The target is a bacterial ParB/RepB/Spo0J family partition protein.

Target sequence: MADVERKKQALGRGLGALIPGLGDSAGPARNLLRLPIERLRPMTGGQPRQLFDEARLEELAASVREVGILSPLLVRAVPGGYEIIAGERRWRAAQRAGLLDVPVIVRERTGDDEAFELGLVENLQRDDLNAIEVAHSYRRLLEEFGYTQERLAKRVGKDRSTLANSLRLLKLPERVQQMTASGELSEGHARALLSLEDAGAILEAARKVVREGLSVRQTEALARRGSRDKPAKPAPRESPAVRDLIERLQRSLGARVRIQHRGGRGKLEIRFSSLDQLDAVLKKLL

Starting binder: DDDSEFRIVLEFEKLPNLGYEEDADPLLYVKLNLIVTVKGETERYTGIRVYNPKTGKSEFTFLSASGPIDKRILRLFMKLSEELMPVLWEIFN

Here is the predicted structure of the unmutated complex.
Amino acid sequence: MADVERKKQALGRGLGALIPGLGDSAGPARNLLRLPIERLRPMTGGQPRQLFDEARLEELAASVREVGILSPLLVRAVPGGYEIIAGERRWRAAQRAGLLDVPVIVRERTGDDEAFELGLVENLQRDDLNAIEVAHSYRRLLEEFGYTQERLAKRVGKDRSTLANSLRLLKLPERVQQMTASGELSEGHARALLSLEDAGAILEAARKVVREGLSVRQTEALARRGSRDKPAKPAPRESPAVRDLIERLQRSLGARVRIQHRGGRGKLEIRFSSLDQLDAVLKKLL
Amino acid sequence: DDDSEFRIVLEFEKLPNLGYEEDADPLLYVKLNLIVTVKGETERYTGIRVYNPKTGKSEFTFLSASGPIDKRILRLFMKLSEELMPVLWEIFN
């Protein structure tokens, strides 16, 4: 009950919360949105849906009231709103639970890509975009429209290194991205901070830069000192949880496992010496 | 990387918790790509997993695959990502 009421209160923040961070944290996050529940509709096409009976839907609604929707609905944009591709059951449960909006993932249509692409490129030529907005637009074009960095750079009239530097801004902590979008930090300041590895160190340095009015060169020096003066990964590079997971997976799979992570991103790698080993692993997991 | 003809890589990226306020219970949203490489051929499976640290449970949403779906690879994707979530919660917090 309290959790549902708190989520309802959070959901009342208005349109700014529905498109997180064109100035805050756009880019990859543009696909994960919160939309007003009335903007969603089930797929049309005359196919009867196999819905759960009323009792099972109410059970789901009770769960949604208590803990909210755990998995975003999968939707696509249509004229006048969004069409649910997957998650209609959760959408109906959310309606019964009284939620005002729901988390969604927007899946782009291939046929509309050219029109959307032209709009993004035209937007990039506006003078009032901040560096974070530009970075998100570049990432969208690369991820959704099959550009290479070279082709995109040529299309927008920038060299490849300038475009790559813009994209790296999206690796900064959200608070530092906000400081860059507002102009508290210049693009040059933000780029200098990227040489620091730890998100906490980046944020602390960003606050120092703003507080003390450091130049870009002074910021570069600050980041260089932090990088050089640190022992290379002086704290345990793997938390106990990561090491435990690696050990469990290696025992379970009989294969080498590595985990690397930085700034909210990473990878888990499993390496096999032969096709027979891979096949054995796949059989074990079944 | 290029050390093995046979590898599986699970890429993960933390997504923002859209629309939930600091008063709401936090959830961890993670975009996932499972990349399977066999003798230079790669297949990519994409999904999202949402983790609730209070319950220790997560829910998986499959998004796409680069080719025909192999049920064994999909099950591996789901199992690896599920086991990864509590660990990601700890290292991101």

All structures and changes in binding described here come from computation, not measurement.

## Round 1: Lys79

Changing lysine 79 to phenylalanine, in the binder's helix, improves the modelled interface. Lysine rests against target Leu285; the ring keeps that contact and also reaches target Leu249. A large nonpolar group probably suits these leucines better than a charged one. The binder repositions, and its Glu90 loses packing with target Ala241. This design becomes the baseline.

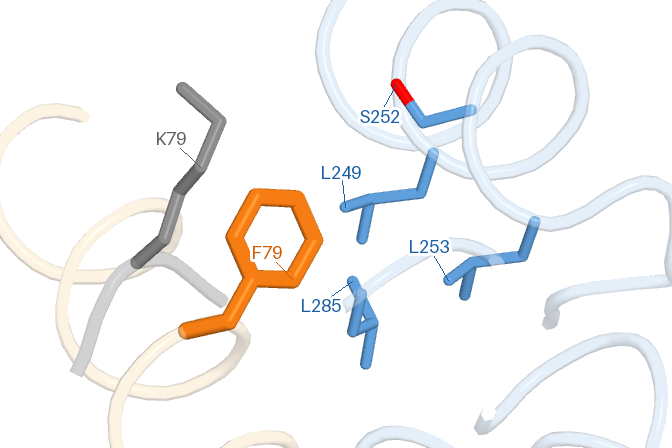
Lysine 79 (gray) to phenylalanine (orange), with target Leu249, Ser252, Leu253 and Leu285 in blue. Dashes in these pictures mark polar contacts in a single prediction; the text follows the consensus of the predictions, so the two can differ.

## Round 2: Glu83

One helical turn along, glutamate 83 to aspartate is predicted to be damaging. Glutamate forms a salt bridge with target Arg248 and lies against Leu249, whereas aspartate only grazes these residues and Leu245. The charge is the same, so the likely problem is reach: aspartate is one methylene shorter. Glu83 stays.

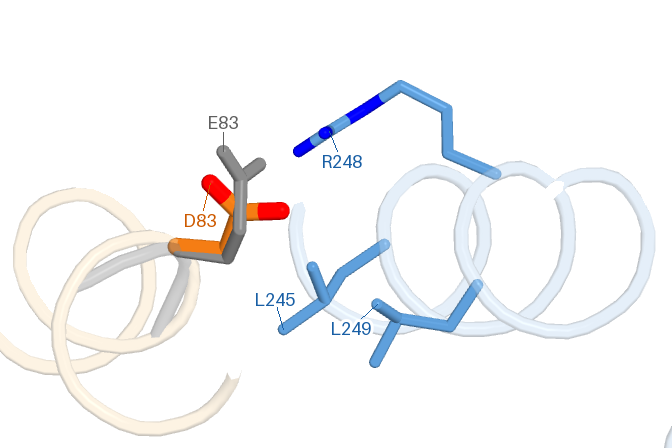
Glutamate 83 to aspartate, with target Leu245, Arg248 and Leu249.

## Round 3: Phe79

Phenylalanine 79 to tyrosine is predicted to be tolerated, without gain. The ring still meets target Leu249 and Leu285, and tyrosine adds a hydrogen bond to Ser252. Burying a hydroxyl may offset that bond, as may the loss of a salt bridge between binder Glu5 and target Arg271. The baseline keeps Phe79.

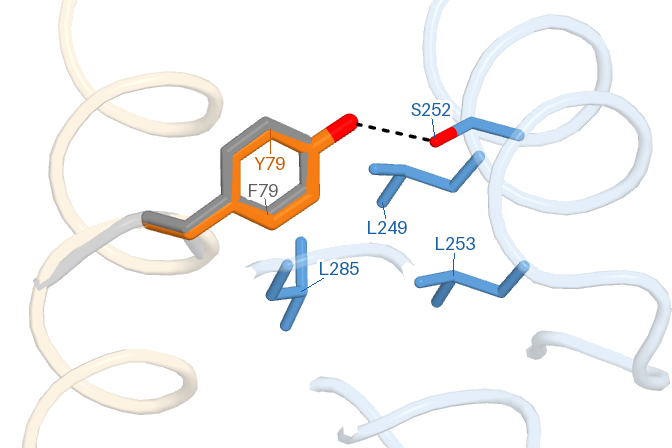
Phenylalanine 79 to tyrosine, with target Leu249, Ser252, Leu253 and Leu285.

## Round 4: Glu90

Near the helix's end, glutamate 90 to leucine leaves the modelled interface about as good as before. Either side chain only brushes target Ala241, so leucine presumably finds little surface to bury. Binder Glu5 again loses its salt bridge. The edit is dropped.

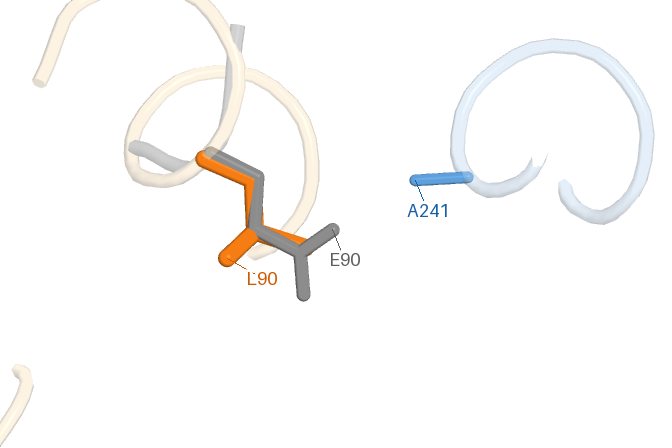
Glutamate 90 to leucine, beside target Ala241.

## Round 5: Val9

In the binder's first strand, valine 9 to isoleucine is predicted to be neutral. Both residues sit against target Lys267 and Glu269, and both have the beta-branched shape that suits a strand. The extra carbon finds no new partner, and Val9 remains.

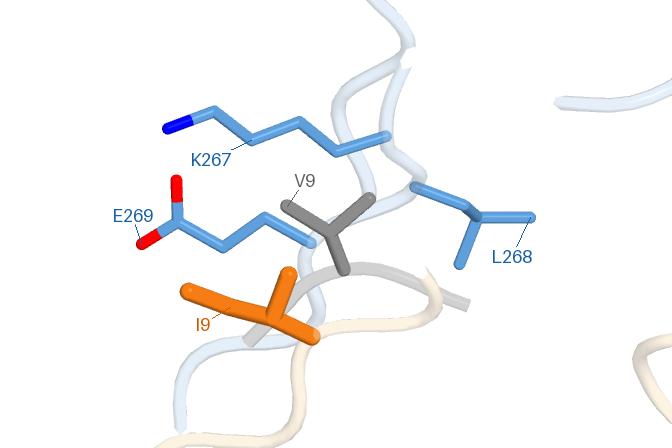
Valine 9 to isoleucine, with target Lys267, Leu268 and Glu269.

## Round 6: Lys14

With lysine 14 to glutamate, at the end of that strand, the modelled interface improves. The contacts do not explain why: both residues lie against target Gly264 and form a backbone hydrogen bond with it. A negative charge may be more welcome near target Arg217, or the accompanying shift in pose may matter. Glu14 joins the baseline.

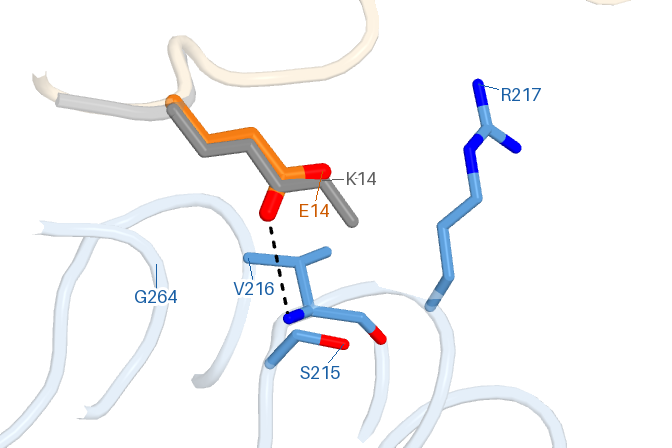
Lysine 14 to glutamate, with target Ser215, Val216, Arg217 and Gly264.

## Round 7: Glu5

Glutamate 5 to lysine, in the binder's N-terminal loop, is predicted to make little difference. In this baseline Glu5 has no lasting contact with the target, and lysine gains none, which probably explains why the charge can be reversed. The edit is not kept.

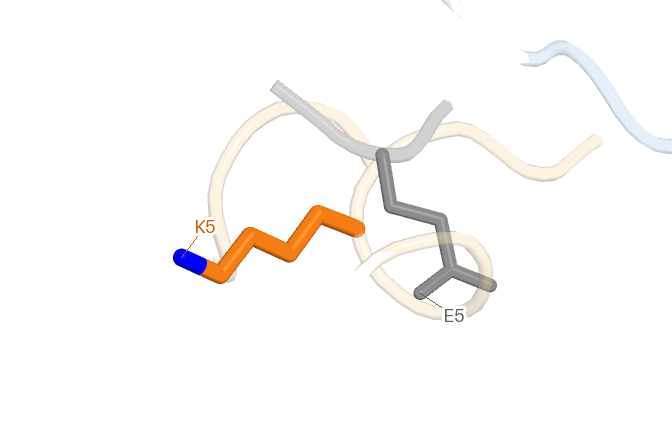
Glutamate 5 to lysine, with no target residue close enough to draw.

## Round 8: Asn17

Editing asparagine 17 to glutamate, in the loop after the first strand, makes the modelled interface deteriorate. Neither residue consistently touches the target, so direct contacts offer no explanation. Another negative charge might disturb this already acidic stretch of the binder. Asn17 is retained.

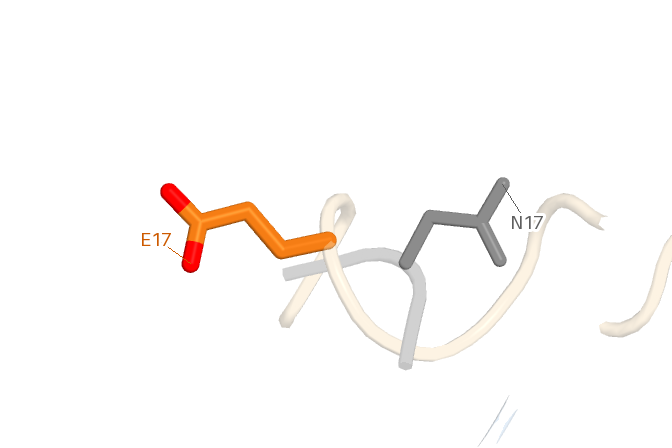
Asparagine 17 to glutamate, with no target residue in range.

## Round 9: Phe6

At the start of the first strand, phenylalanine 6 to tyrosine is predicted to be advantageous. Tyrosine preserves the backbone hydrogen bond to target Phe272 and the packing against Phe272 and Leu275. It also meets target Ser273 and Ser274, as phenylalanine does in the starting design but not in the baseline. A more polar ring may suit these serines, though the pose also moves, returning binder Glu90 to target Ala241. Tyr6 is carried forward.

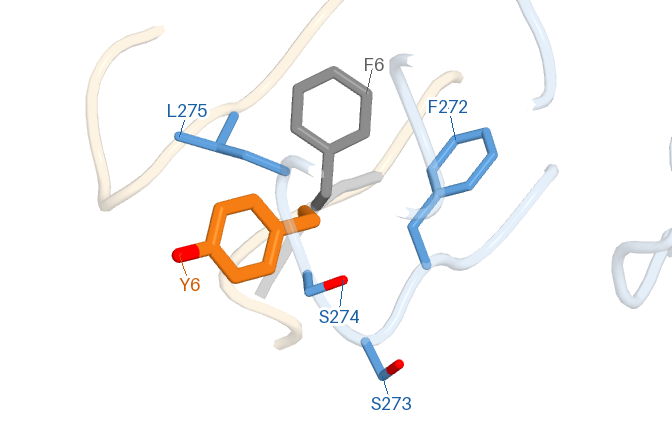
Phenylalanine 6 to tyrosine, with target Phe272, Ser273, Ser274 and Leu275.

## Round 10: Asp1

Aspartate 1 to proline leaves the modelled interface roughly level with the baseline. Neither version of the binder's first residue holds on to the target. Elsewhere, binder Ile91 and Asn93 lose contact with target Val242 and Arg217, respectively, at no evident net cost. Asp1 stays.

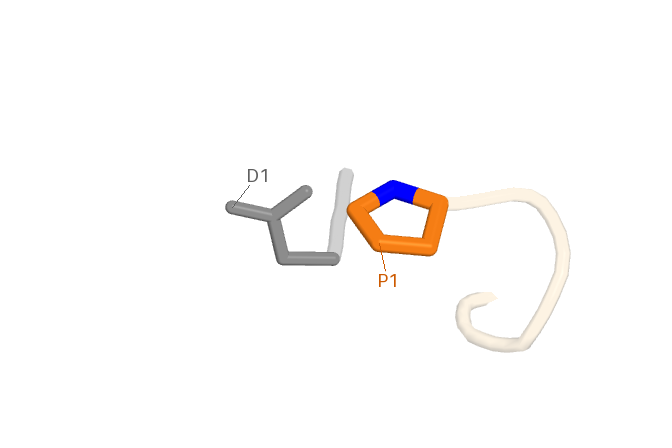
Aspartate 1 to proline, with no target residue near enough to show.

## Round 11: Lys39

In a binder loop, lysine 39 to leucine is predicted to be tolerated but no better. Lysine has no stable partner, and leucine merely skims target Lys7, Lys8 and Leu11, probably too lightly to help. Binder Tyr29 also picks up target Leu120. The baseline is unchanged.

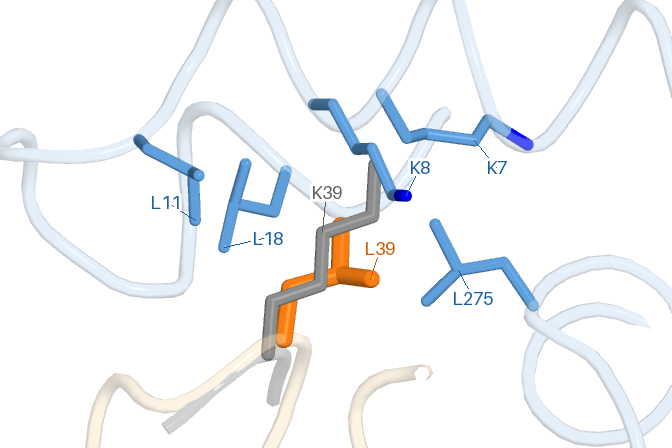
Lysine 39 to leucine, with target Lys7, Lys8, Leu11, Leu18 and Leu275.

## Round 12: Phe62

Phenylalanine 62 to aspartate, in the binder's fourth strand, has little predicted effect. The ring leans on target Leu15, while aspartate makes no persistent contact. That so drastic a swap is tolerated suggests this hydrophobic contact is peripheral. Phe62 remains.

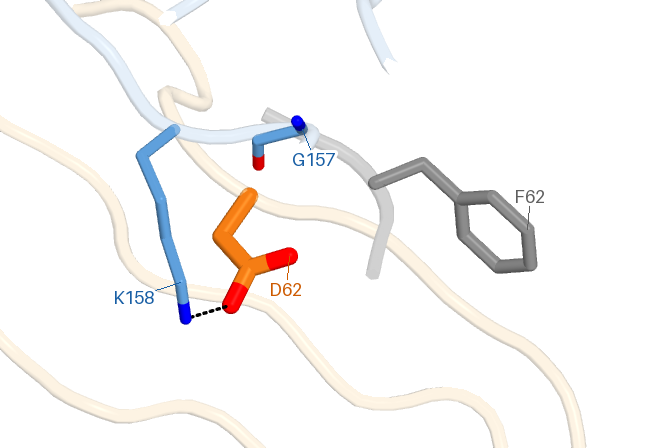
Phenylalanine 62 to aspartate, with target Gly157 and Lys158.

## Round 13: Asp1

After the edit of aspartate 1 to glutamine, the modelled interface holds steady. Like aspartate and proline, glutamine finds no regular partner on the target, suggesting that this terminus contributes little. The edit is set aside.

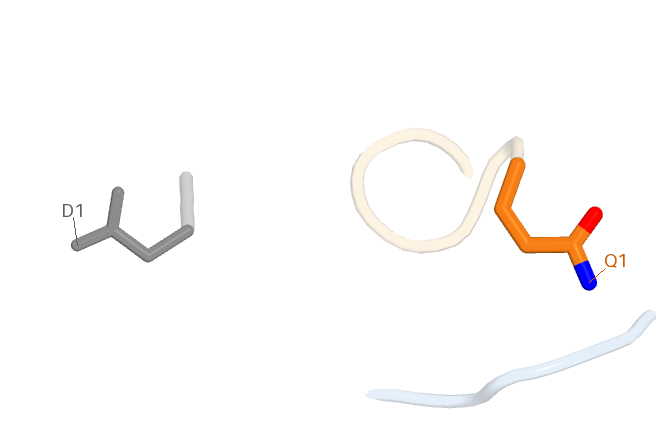
Aspartate 1 to glutamine, with no target residue within drawing distance.

## Round 14: Leu63

Leucine 63 to serine, in the fourth strand, is predicted to be neutral. Although Leu63 touches target Ile105 in the starting design, it has no firm contact in the baseline, and neither does serine. There is apparently little to lose, and Leu63 stays.

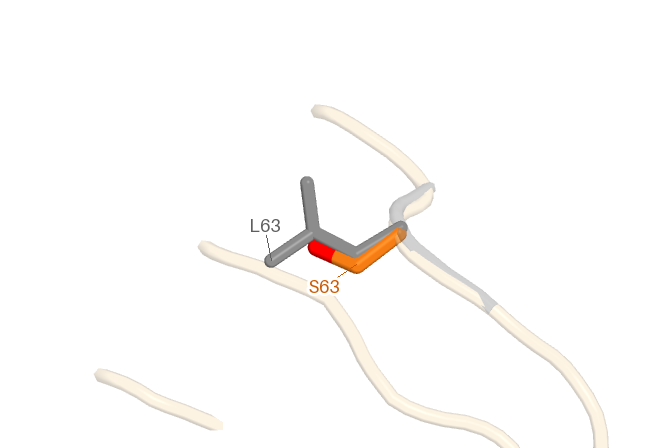
Leucine 63 to serine, with no target residue close by.

## What this target wants

The best design combines lysine 79 to phenylalanine, lysine 14 to glutamate and phenylalanine 6 to tyrosine. It is predicted to be far better than the start, and its interface is modelled with confidence.

Final binder: DDDSEYRIVLEFEELPNLGYEEDADPLLYVKLNLIVTVKGETERYTGIRVYNPKTGKSEFTFLSASGPIDKRILRLFMFLSEELMPVLWEIFN

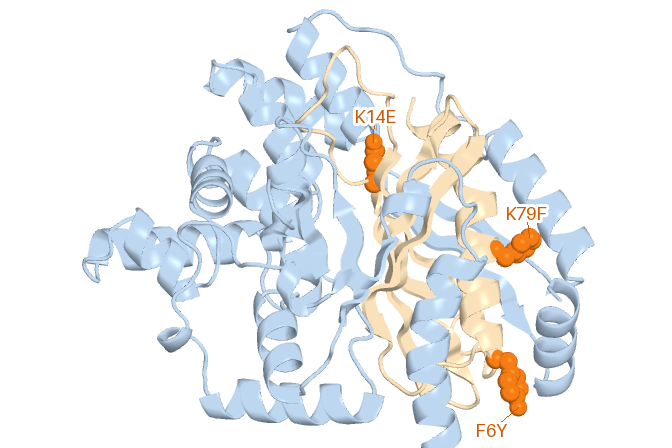
The final complex, with the target pale blue, the binder pale orange and the edited side chains as orange spheres.

The predictions favor a binder that grips mainly with a strand and a helix. Binder residues 6, 8, 10, 12 and 14 form backbone hydrogen bonds with target Phe272, Ile270, Leu268, Gly266 and Gly264, respectively. Along this strand, tyrosine is preferred to phenylalanine at 6, and valine or isoleucine serves at 9. Glutamate is preferred to lysine at 14, where in the final model it also hydrogen-bonds to the backbone of target Val216.

On the binder's helix, nonpolar Leu76, Phe79, Leu80 and Val87 cover a target surface that includes Leu245, Leu249, Leu282 and Leu285. Position 79 favors an aromatic ring, with or without a hydroxyl. Alongside, binder Arg72 and Glu83 form salt bridges with target Asp279 and Arg248.

The predictions argue against shortening Glu83 to aspartate, keeping lysine at 14 or 79, and placing glutamate at 17. They show no reward for adding leucine where the binder hardly reaches the target, as at 39 and 90.